Engineer: The target is coenzyme PQQ synthesis protein D (PqqD) from Actinomycetes, and the binder is a nanobody. The site covers the target's strands, with adjoining loops and helices.

Target: METFLRSELELAVTEYGAVLLDLRDGQYWQLSRTAARVVQALRDGRGRDGAVADLTSHFDVAVERARQDVDTLLDELRSAGLAVR

Starting nanobody: QVQLVESGGGSVQAGGSLRLSCAASGSTSNLLIMGWFRQAPGKEREGVAALVVAIGKAYYANSVKGRFTVSLDNAKNTVYLQMNSLKPEDTALYYCAAVEPSDGITGRGLEFEYWGQGTQVTVSA

In silico complex, binder last:
Amino acid sequence: METFLRSELELAVTEYGAVLLDLRDGQYWQLSRTAARVVQALRDGRGRDGAVADLTSHFDVAVERARQDVDTLLDELRSAGLAVR
Amino acid sequence: QVQLVESGGGSVQAGGSLRLSCAASGSTSNLLIMGWFRQAPGKEREGVAALVVAIGKAYYANSVKGRFTVSLDNAKNTVYLQMNSLKPEDTALYYCAAVEPSDGITGRGLEFEYWGQGTQVTVSA
């Protein structure tokens, strides 16, 4: 089962990470560079495994640590109401 | 400290156009997002468009895509909202809003910090 971002969120990728914007509520979230990669993978439909691959490809991090970081971020996104499933 | 002043509101018939301006003054060098919101009588305030300043990219509510365009004049610290093909449903008090960078993800999203007083747009059938 793939985790997806809410479809109405806008994602703006910056040099320092990214911004998620919910125009309906007028709320926003600032993301670190690693969080931005995870969110981009979800937006692209590549799911948890795609996010892990992105972290190991773009950062100097072991696969097991990348899995842990992705799972932590997914839990944070769900708790904030930003992800479905 | 940032002050936002909207202008350009008015009355127009359906199908018409208006251009709103939002002049920003004060400590404007670090703004992250500038946006437009609107509130019709008896309704909650809703976002219309926003510009992420550092990358110059604009985002729009589905209800206004293709009809509204946001732009920024950096020299004047002014953001514009060009509203074309206006409908009676666009009638509202339009607010400019802005926010400076802040810290990362938390459980609850961050809200825009600076707001103007609003400019009225009225679209008659």

Analyst: All structures and outcomes here are computed, so statements about binding reflect predicted interface quality, untested by experiment. Numbering runs sequentially along each chain, without an antibody scheme, and mutations are always in the binder.

Engineer: Trial 1 is Y59R with I105P. In CDR2, Y59 rests on target E10 and A12 and hydrogen-bonds to the L11 backbone. In CDR3, I105 touches target L31 and pairs backbones with Q30. How does the variant compare with the start?

Analyst: Its predicted affinity falls short, with no reliable pose. Proline lacks an amide hydrogen and may disturb the pairing, but either mutation could be responsible.

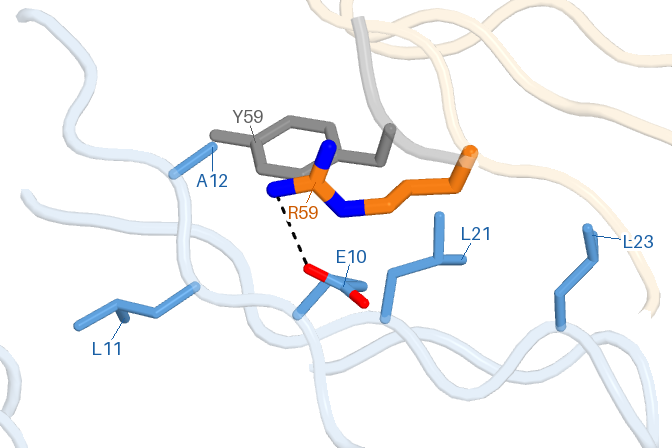
Y59R near target E10, L11 and A12, with the old side chain gray, the new one orange and target residues blue. In every panel, a dashed line is a polar contact in that particular model; the discussion ignores those that don't recur across predictions.

Engineer: Trial 2 is D103N with F112K, both in CDR3. D103 grazes target Q30, and F112 lies against target L21 and G26. True or false: this outperforms the start.

Analyst: False, it is predicted to bind far worse, and its placement is uncertain. Lysine probably suits that nonpolar contact poorly.

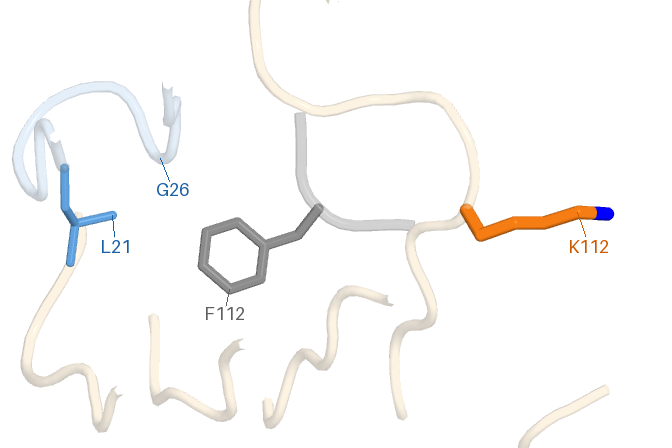
F112K beside target L21 and G26.

Engineer: Trial 3 puts the opposite charge there, F112E, alongside R108K, where the arginine brushes target W29. Is it going to bind worse?

Analyst: Yes, far worse in the prediction, again without a dependable pose. Both charges fare badly, suggesting that position 112 prefers a hydrophobic residue, though neither is tested alone.

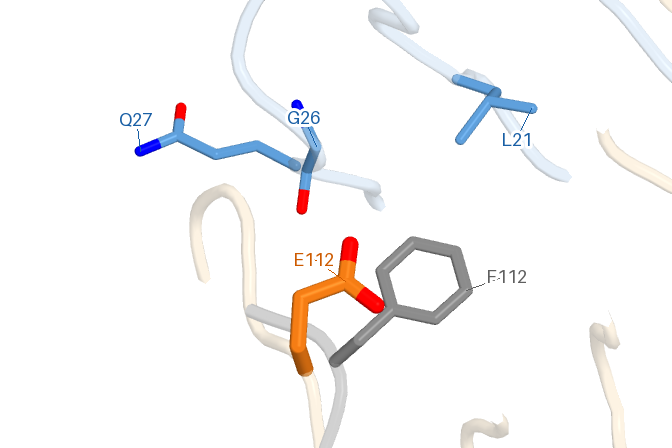
F112E beside target L21, G26 and Q27.

Engineer: Trial 4 is L32F with L110P. CDR1's L32 nestles among target V19, Y28 and Q30, while L110 touches target Y28 and pairs with its backbone. Does this retain less affinity?

Analyst: Yes, less is predicted, and no clear pose emerges. Phenylalanine may crowd its neighbors, or proline may disrupt the pairing.

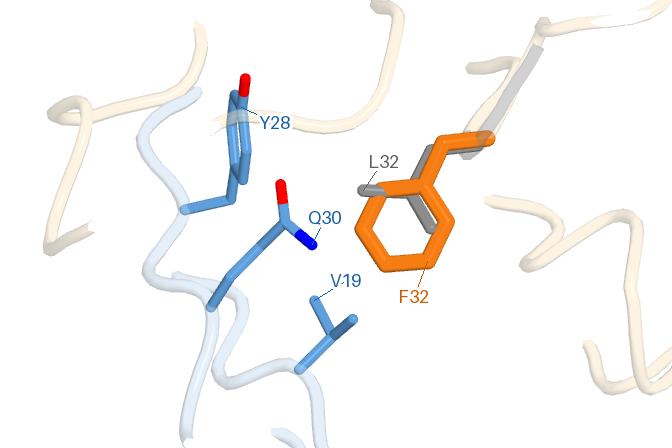
L32F among target V19, Y28 and Q30.

Engineer: Trial 5 is V99P with G109A. V99 contacts target Y28, and G109 skims target Q27, Y28 and W29. How does it compare?

Analyst: It is predicted to fall far short. There is no trustworthy pose, but both mutations restrict the backbone and could distort CDR3.

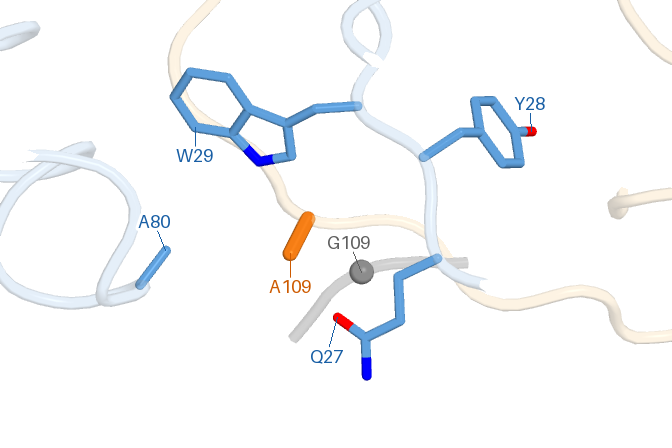
G109A beside target Q27, Y28 and W29.

Engineer: Trial 6 combines V52F, I55Y and S102Y. V52 and I55 meet target A12, I55 also meets target T14, and S102's backbone bonds to target Q30. True or false: this outperforms the start.

Analyst: False, modelled binding is much weaker and the pose unresolved. The rings may be too bulky where CDR2 approaches the target.

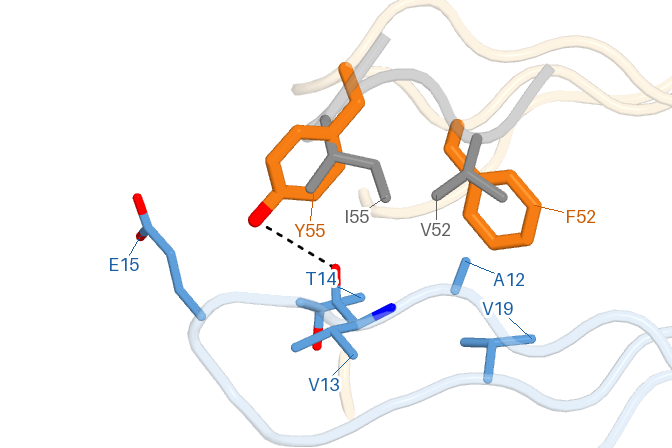
I55Y and V52F near target A12, T14 and V19.

Engineer: Trial 7 is Y59V with G109W, changing the tyrosine on target E10 and A12 and the glycine near target Y28. Will it bind worse?

Analyst: Yes, worse by prediction. V59 touches target E10 and L23, and W109 spreads across target L9, D22, Q27, Y28, W29 and L82. However, hydrogen bonds to the target's L11 and Q30 backbones disappear, perhaps outweighing the added packing.

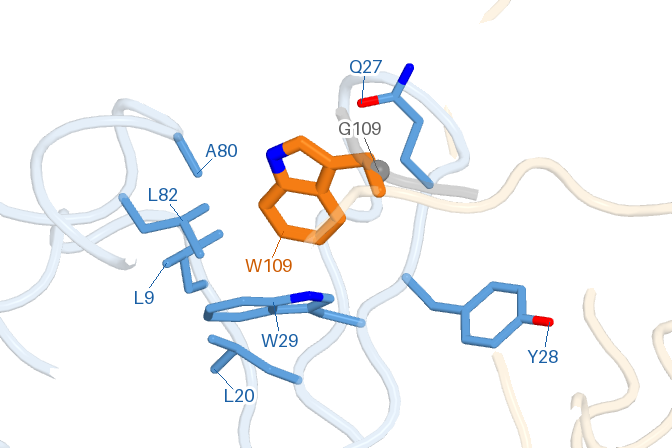
G109W near target L9, W29 and L82.

Engineer: Trial 8 combines G107I, L110G and E113A. G107 grazes target S79 and A80, L110 holds target Y28 through packing and backbone pairing, and E113 has no lasting contact. Does this retain less affinity?

Analyst: No, it is predicted to hold more, and becomes the current lead. I107 settles against target L31 and the helix residues E76 and L77. G110 keeps the backbone bond, while binder T106 and R108 now pair with target S32 and Q30, and I105 gives up its pairing. Hydrophobic burial and longer pairing plausibly help, though no mutation is isolated.

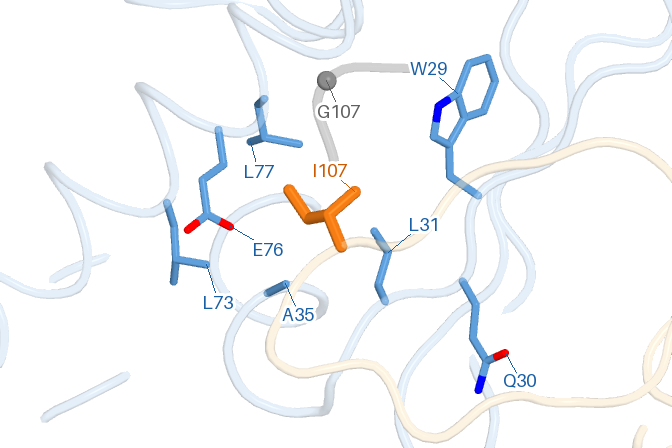
G107I near target L31, E76 and L77.

Engineer: Trial 9 adds L32E, Y59E and G110M to that lead. L32 touches target Y16, V19, Y28 and Q30; Y59 touches target E10, A12 and L21; G110 pairs with target Y28. How does it compare?

Analyst: Computed affinity falls far short, with no reliable placement. Burying glutamates is probably costly, and target E10 may repel the one at 59.

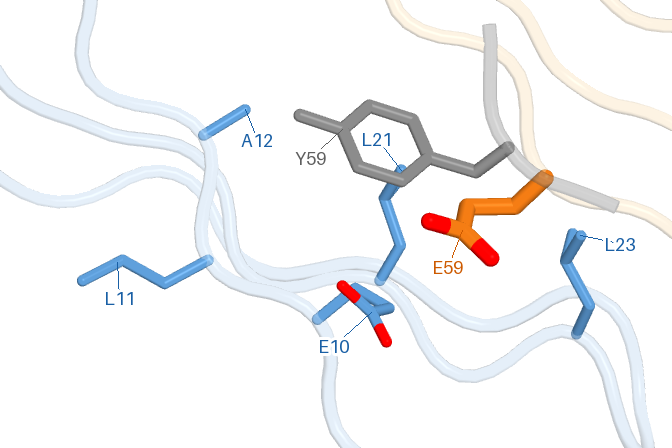
Y59E near target E10, A12 and L21.

Engineer: Trial 10 is S102R with I105L. S102's backbone bonds to target Q30, and I105 now only brushes target S32. True or false: this beats the current lead.

Analyst: False, they are predicted to roughly tie, so the lead stays. R102 keeps the bond and L105 makes no steady contact, suggesting that these side chains contribute little.

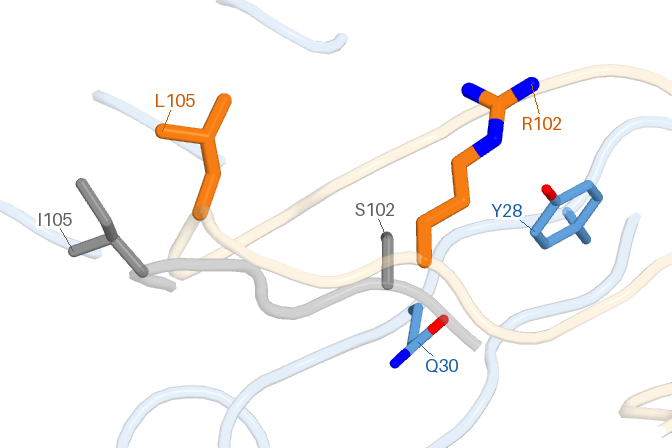
S102R and I105L near target Y28 and Q30.

Engineer: Trial 11 is P101F with S102A. P101 scarcely reaches target Q30, the partner of S102's backbone. Is it going to bind worse?

Analyst: No, it is predicted to bind better, and both mutations carry forward. F101 lies against target Y16 and Q30, A102 preserves the bond, and binder V52 gains target V19. The aromatic contact is a plausible reason, although alanine's share is not separated.

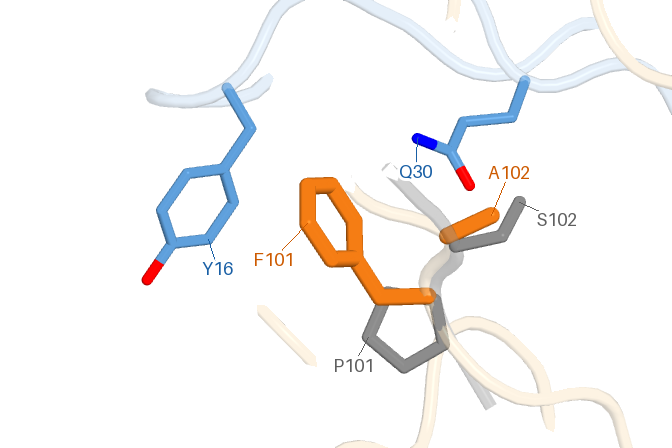
P101F and S102A beside target Y16 and Q30.

Engineer: Trial 12 is I105Y with T106V. In this lead I105 rests on target Q30, while T106 pairs with target S32 and touches L73. Does this retain less affinity?

Analyst: No, about the same is expected, and neither is kept. Y105 only grazes target S32, and V106 reproduces threonine's contacts, probably because their shapes are similar.

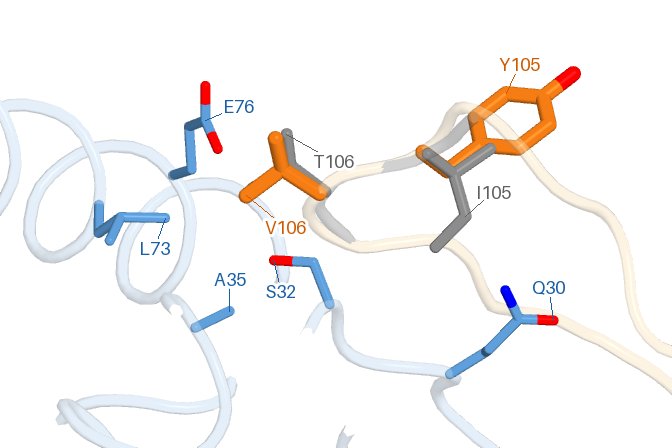
T106V and I105Y near target Q30, S32 and L73.

Engineer: Trial 13 is L32V with G110H. L32 sits among target V19, Y28 and Q30, and G110 pairs with target Y28. How does it compare?

Analyst: It falls far below the current lead in predicted affinity, and its pose is unclear. Valine may lack leucine's reach, or histidine may crowd the paired backbones.

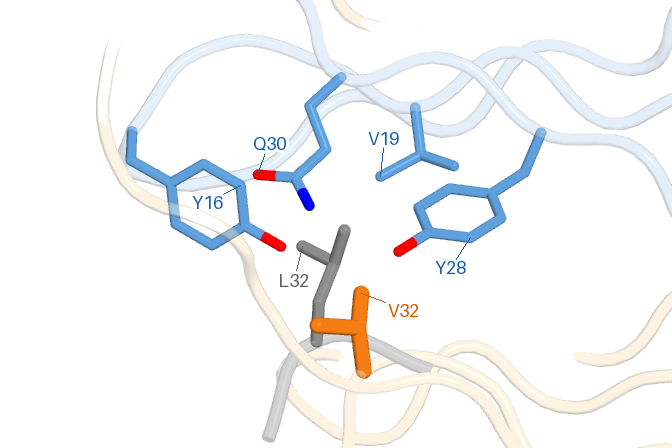
L32V among target Y16, V19, Y28 and Q30.

Engineer: Trial 14 is I105Y with T106E, again replacing the isoleucine on target Q30 and the threonine at target S32 and L73. True or false: this outperforms the current lead.

Analyst: True, according to the prediction, and it takes over. E106 keeps threonine's contacts and adds a hydrogen bond to target S32, which Y105 merely brushes. Binder F112 also picks up target G26. Trial 12 differs only by having valine at 106, so glutamate earns the credit, probably through that extra bond.

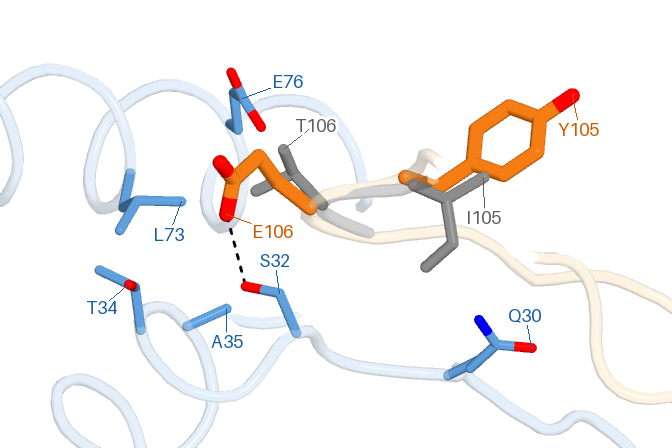
T106E and I105Y near target S32, T34 and L73.

Engineer: Trial 15 is F101M with G110K. F101 covers target Y16 and Q30, and G110 has only its backbone bond to target Y28. Will it bind worse?

Analyst: Yes, modelled binding is worse. K110 keeps the bond and reaches target Q27 and W29, but M101 retains only target Y16, and binder F112 leaves target G26. The lost packing may matter more than the gains.

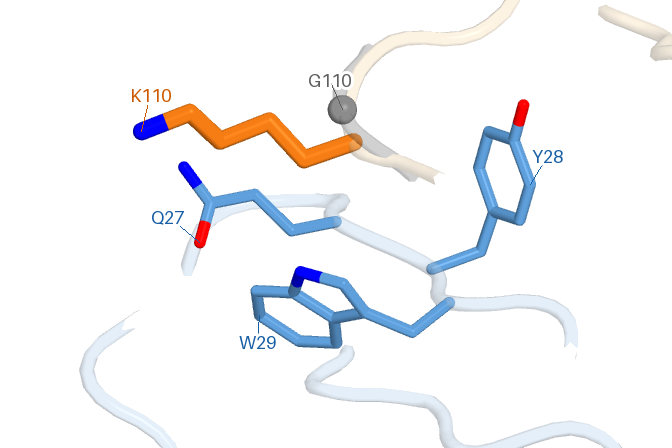
G110K beside target Q27, Y28 and W29.

Engineer: Trial 16 is A50V with G110R. CDR2's A50 touches target L21, and G110 pairs with target Y28. Does this retain less affinity?

Analyst: Yes, it is predicted to retain less. V50 adds target L23, but framework G47 loses its backbone bond to that residue. R110 touches target Q27 and stops pairing with Y28, which bonds to binder E111 instead. Extra bulk at either position may displace the backbones.

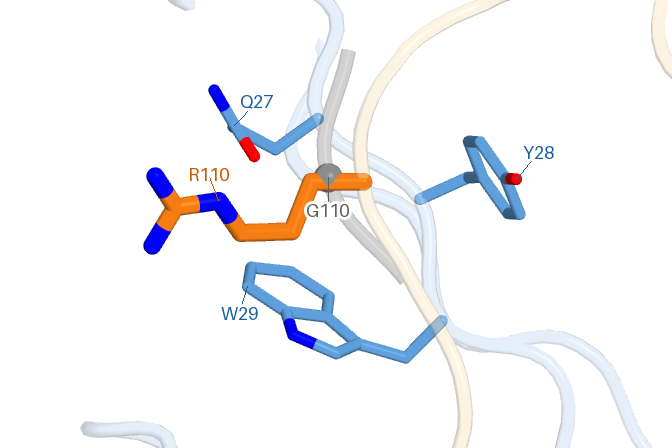
G110R beside target Q27, Y28 and W29.

Engineer: Trial 17 combines L32M, I107Q and R108H. L32 contacts target Y16, V19, Y28 and Q30; I107 contacts target L31, E76 and L77; R108 hydrogen-bonds to target Y28 and pairs with Q30. How does it compare?

Analyst: It falls short in predicted affinity. M32 loses target Y16, H108 loses the bond to target Y28, and Q107 lies against target W29, L31 and L73. A polar amide probably suits that greasy patch less well, but all three could contribute.

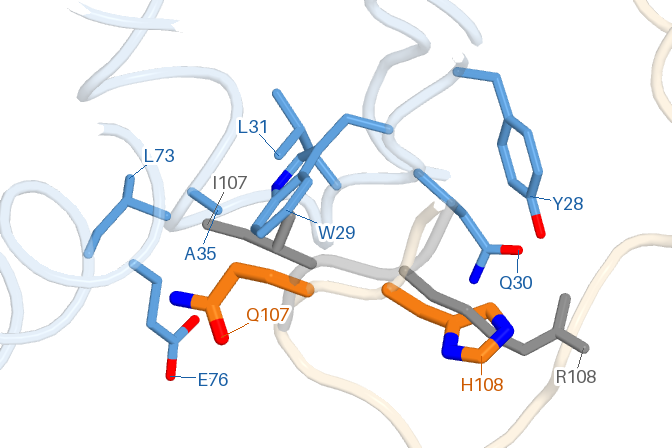
I107Q and R108H near target Y28, W29, L31 and L73.

Engineer: Trial 18 combines E106F, G110W and F112L. E106 bonds to target S32 and touches L73, G110 pairs with target Y28, and F112 rests on target G26 and Y28. True or false: this beats the current lead.

Analyst: False, it is expected to bind far worse. The pose shifts, with F106 against target W29, L31, L73, E76 and L77, W110 against target Q27, and L112 hardly engaged. Backbone bonds to target L23, Y28 and S32 vanish, so the large rings may force the binder out of register.

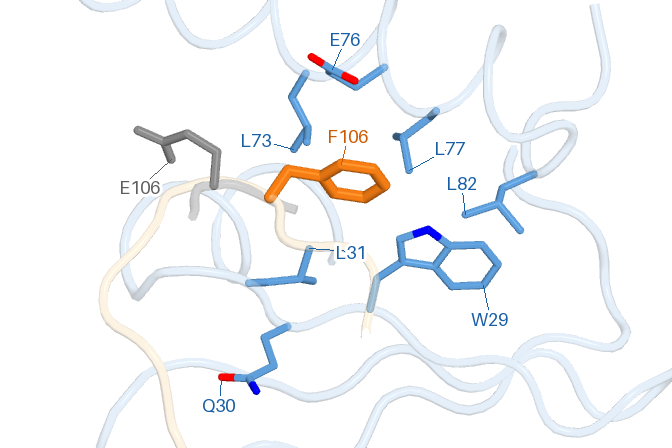
E106F near target W29, L31, L73 and L77.

Engineer: Trial 19 is V99I with I107G. V99 touches target Y28, and I107 covers target L31, E76 and L77. Is it going to bind worse?

Analyst: Yes, far worse by prediction. I99 keeps its contact, while G107 pairs with target Q30 but gives up isoleucine's packing. CDR1 also loses contacts with target V19, L21 and Y28. Vacating the hydrophobic patch probably hurts, and the larger I99 may disturb CDR1.

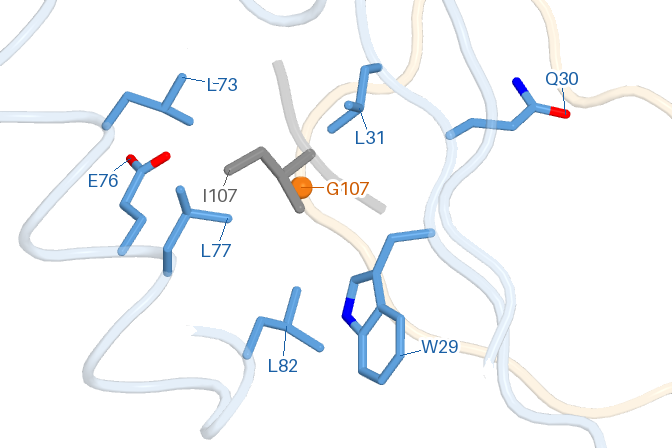
I107G near target L31, E76 and L77.

Engineer: Which design is best overall?

Analyst: The trial 14 design, carrying P101F, S102A, I105Y, T106E, G107I, L110G and E113A. It is predicted to bind far better than the start, with a confidently modelled interface.

Final nanobody: QVQLVESGGGSVQAGGSLRLSCAASGSTSNLLIMGWFRQAPGKEREGVAALVVAIGKAYYANSVKGRFTVSLDNAKNTVYLQMNSLKPEDTALYYCAAVEFADGYEIRGGEFAYWGQGTQVTVSA

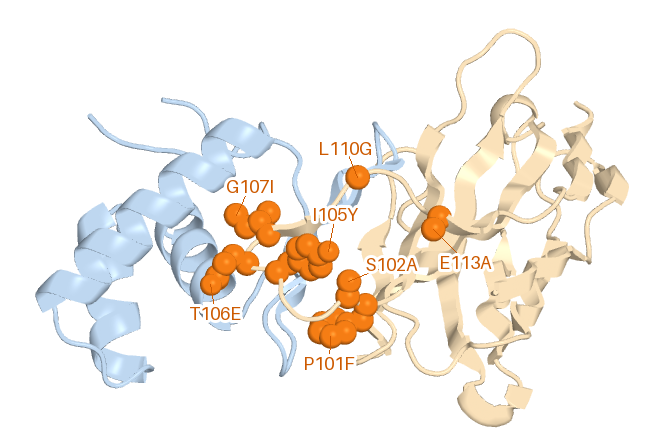
The final complex, with the target pale blue, the binder pale orange and side chains that differ from the start as orange spheres.

Engineer: What does this target want from a binder?

Analyst: The predictions favor a CDR3 that runs along the target like an extra strand, with binder positions 106, 108 and 110 pairing with target S32, Q30 and Y28. Along it they favor glutamate at 106 for an added hydrogen bond, isoleucine at 107 against target L31 and L77, arginine at 108 bonding to target Y28, and glycine at 110.

Around that strand, they favor nonpolar and aromatic packing: binder L32 and I33 on target V19 and Y28, Y59 on target A12 and L21, F101 on target Y16, and F112 on target G26 and Y28. Positions 102 and 105 tolerate several side chains.

They disfavor charges at 32, 59 and 112, prolines at 99, 105 and 110, large rings at 52, 55 and 106, and bulk at 110. Most of these preferences are inferred from combined mutations, but added packing that costs backbone pairing repeatedly comes with weaker predicted binding.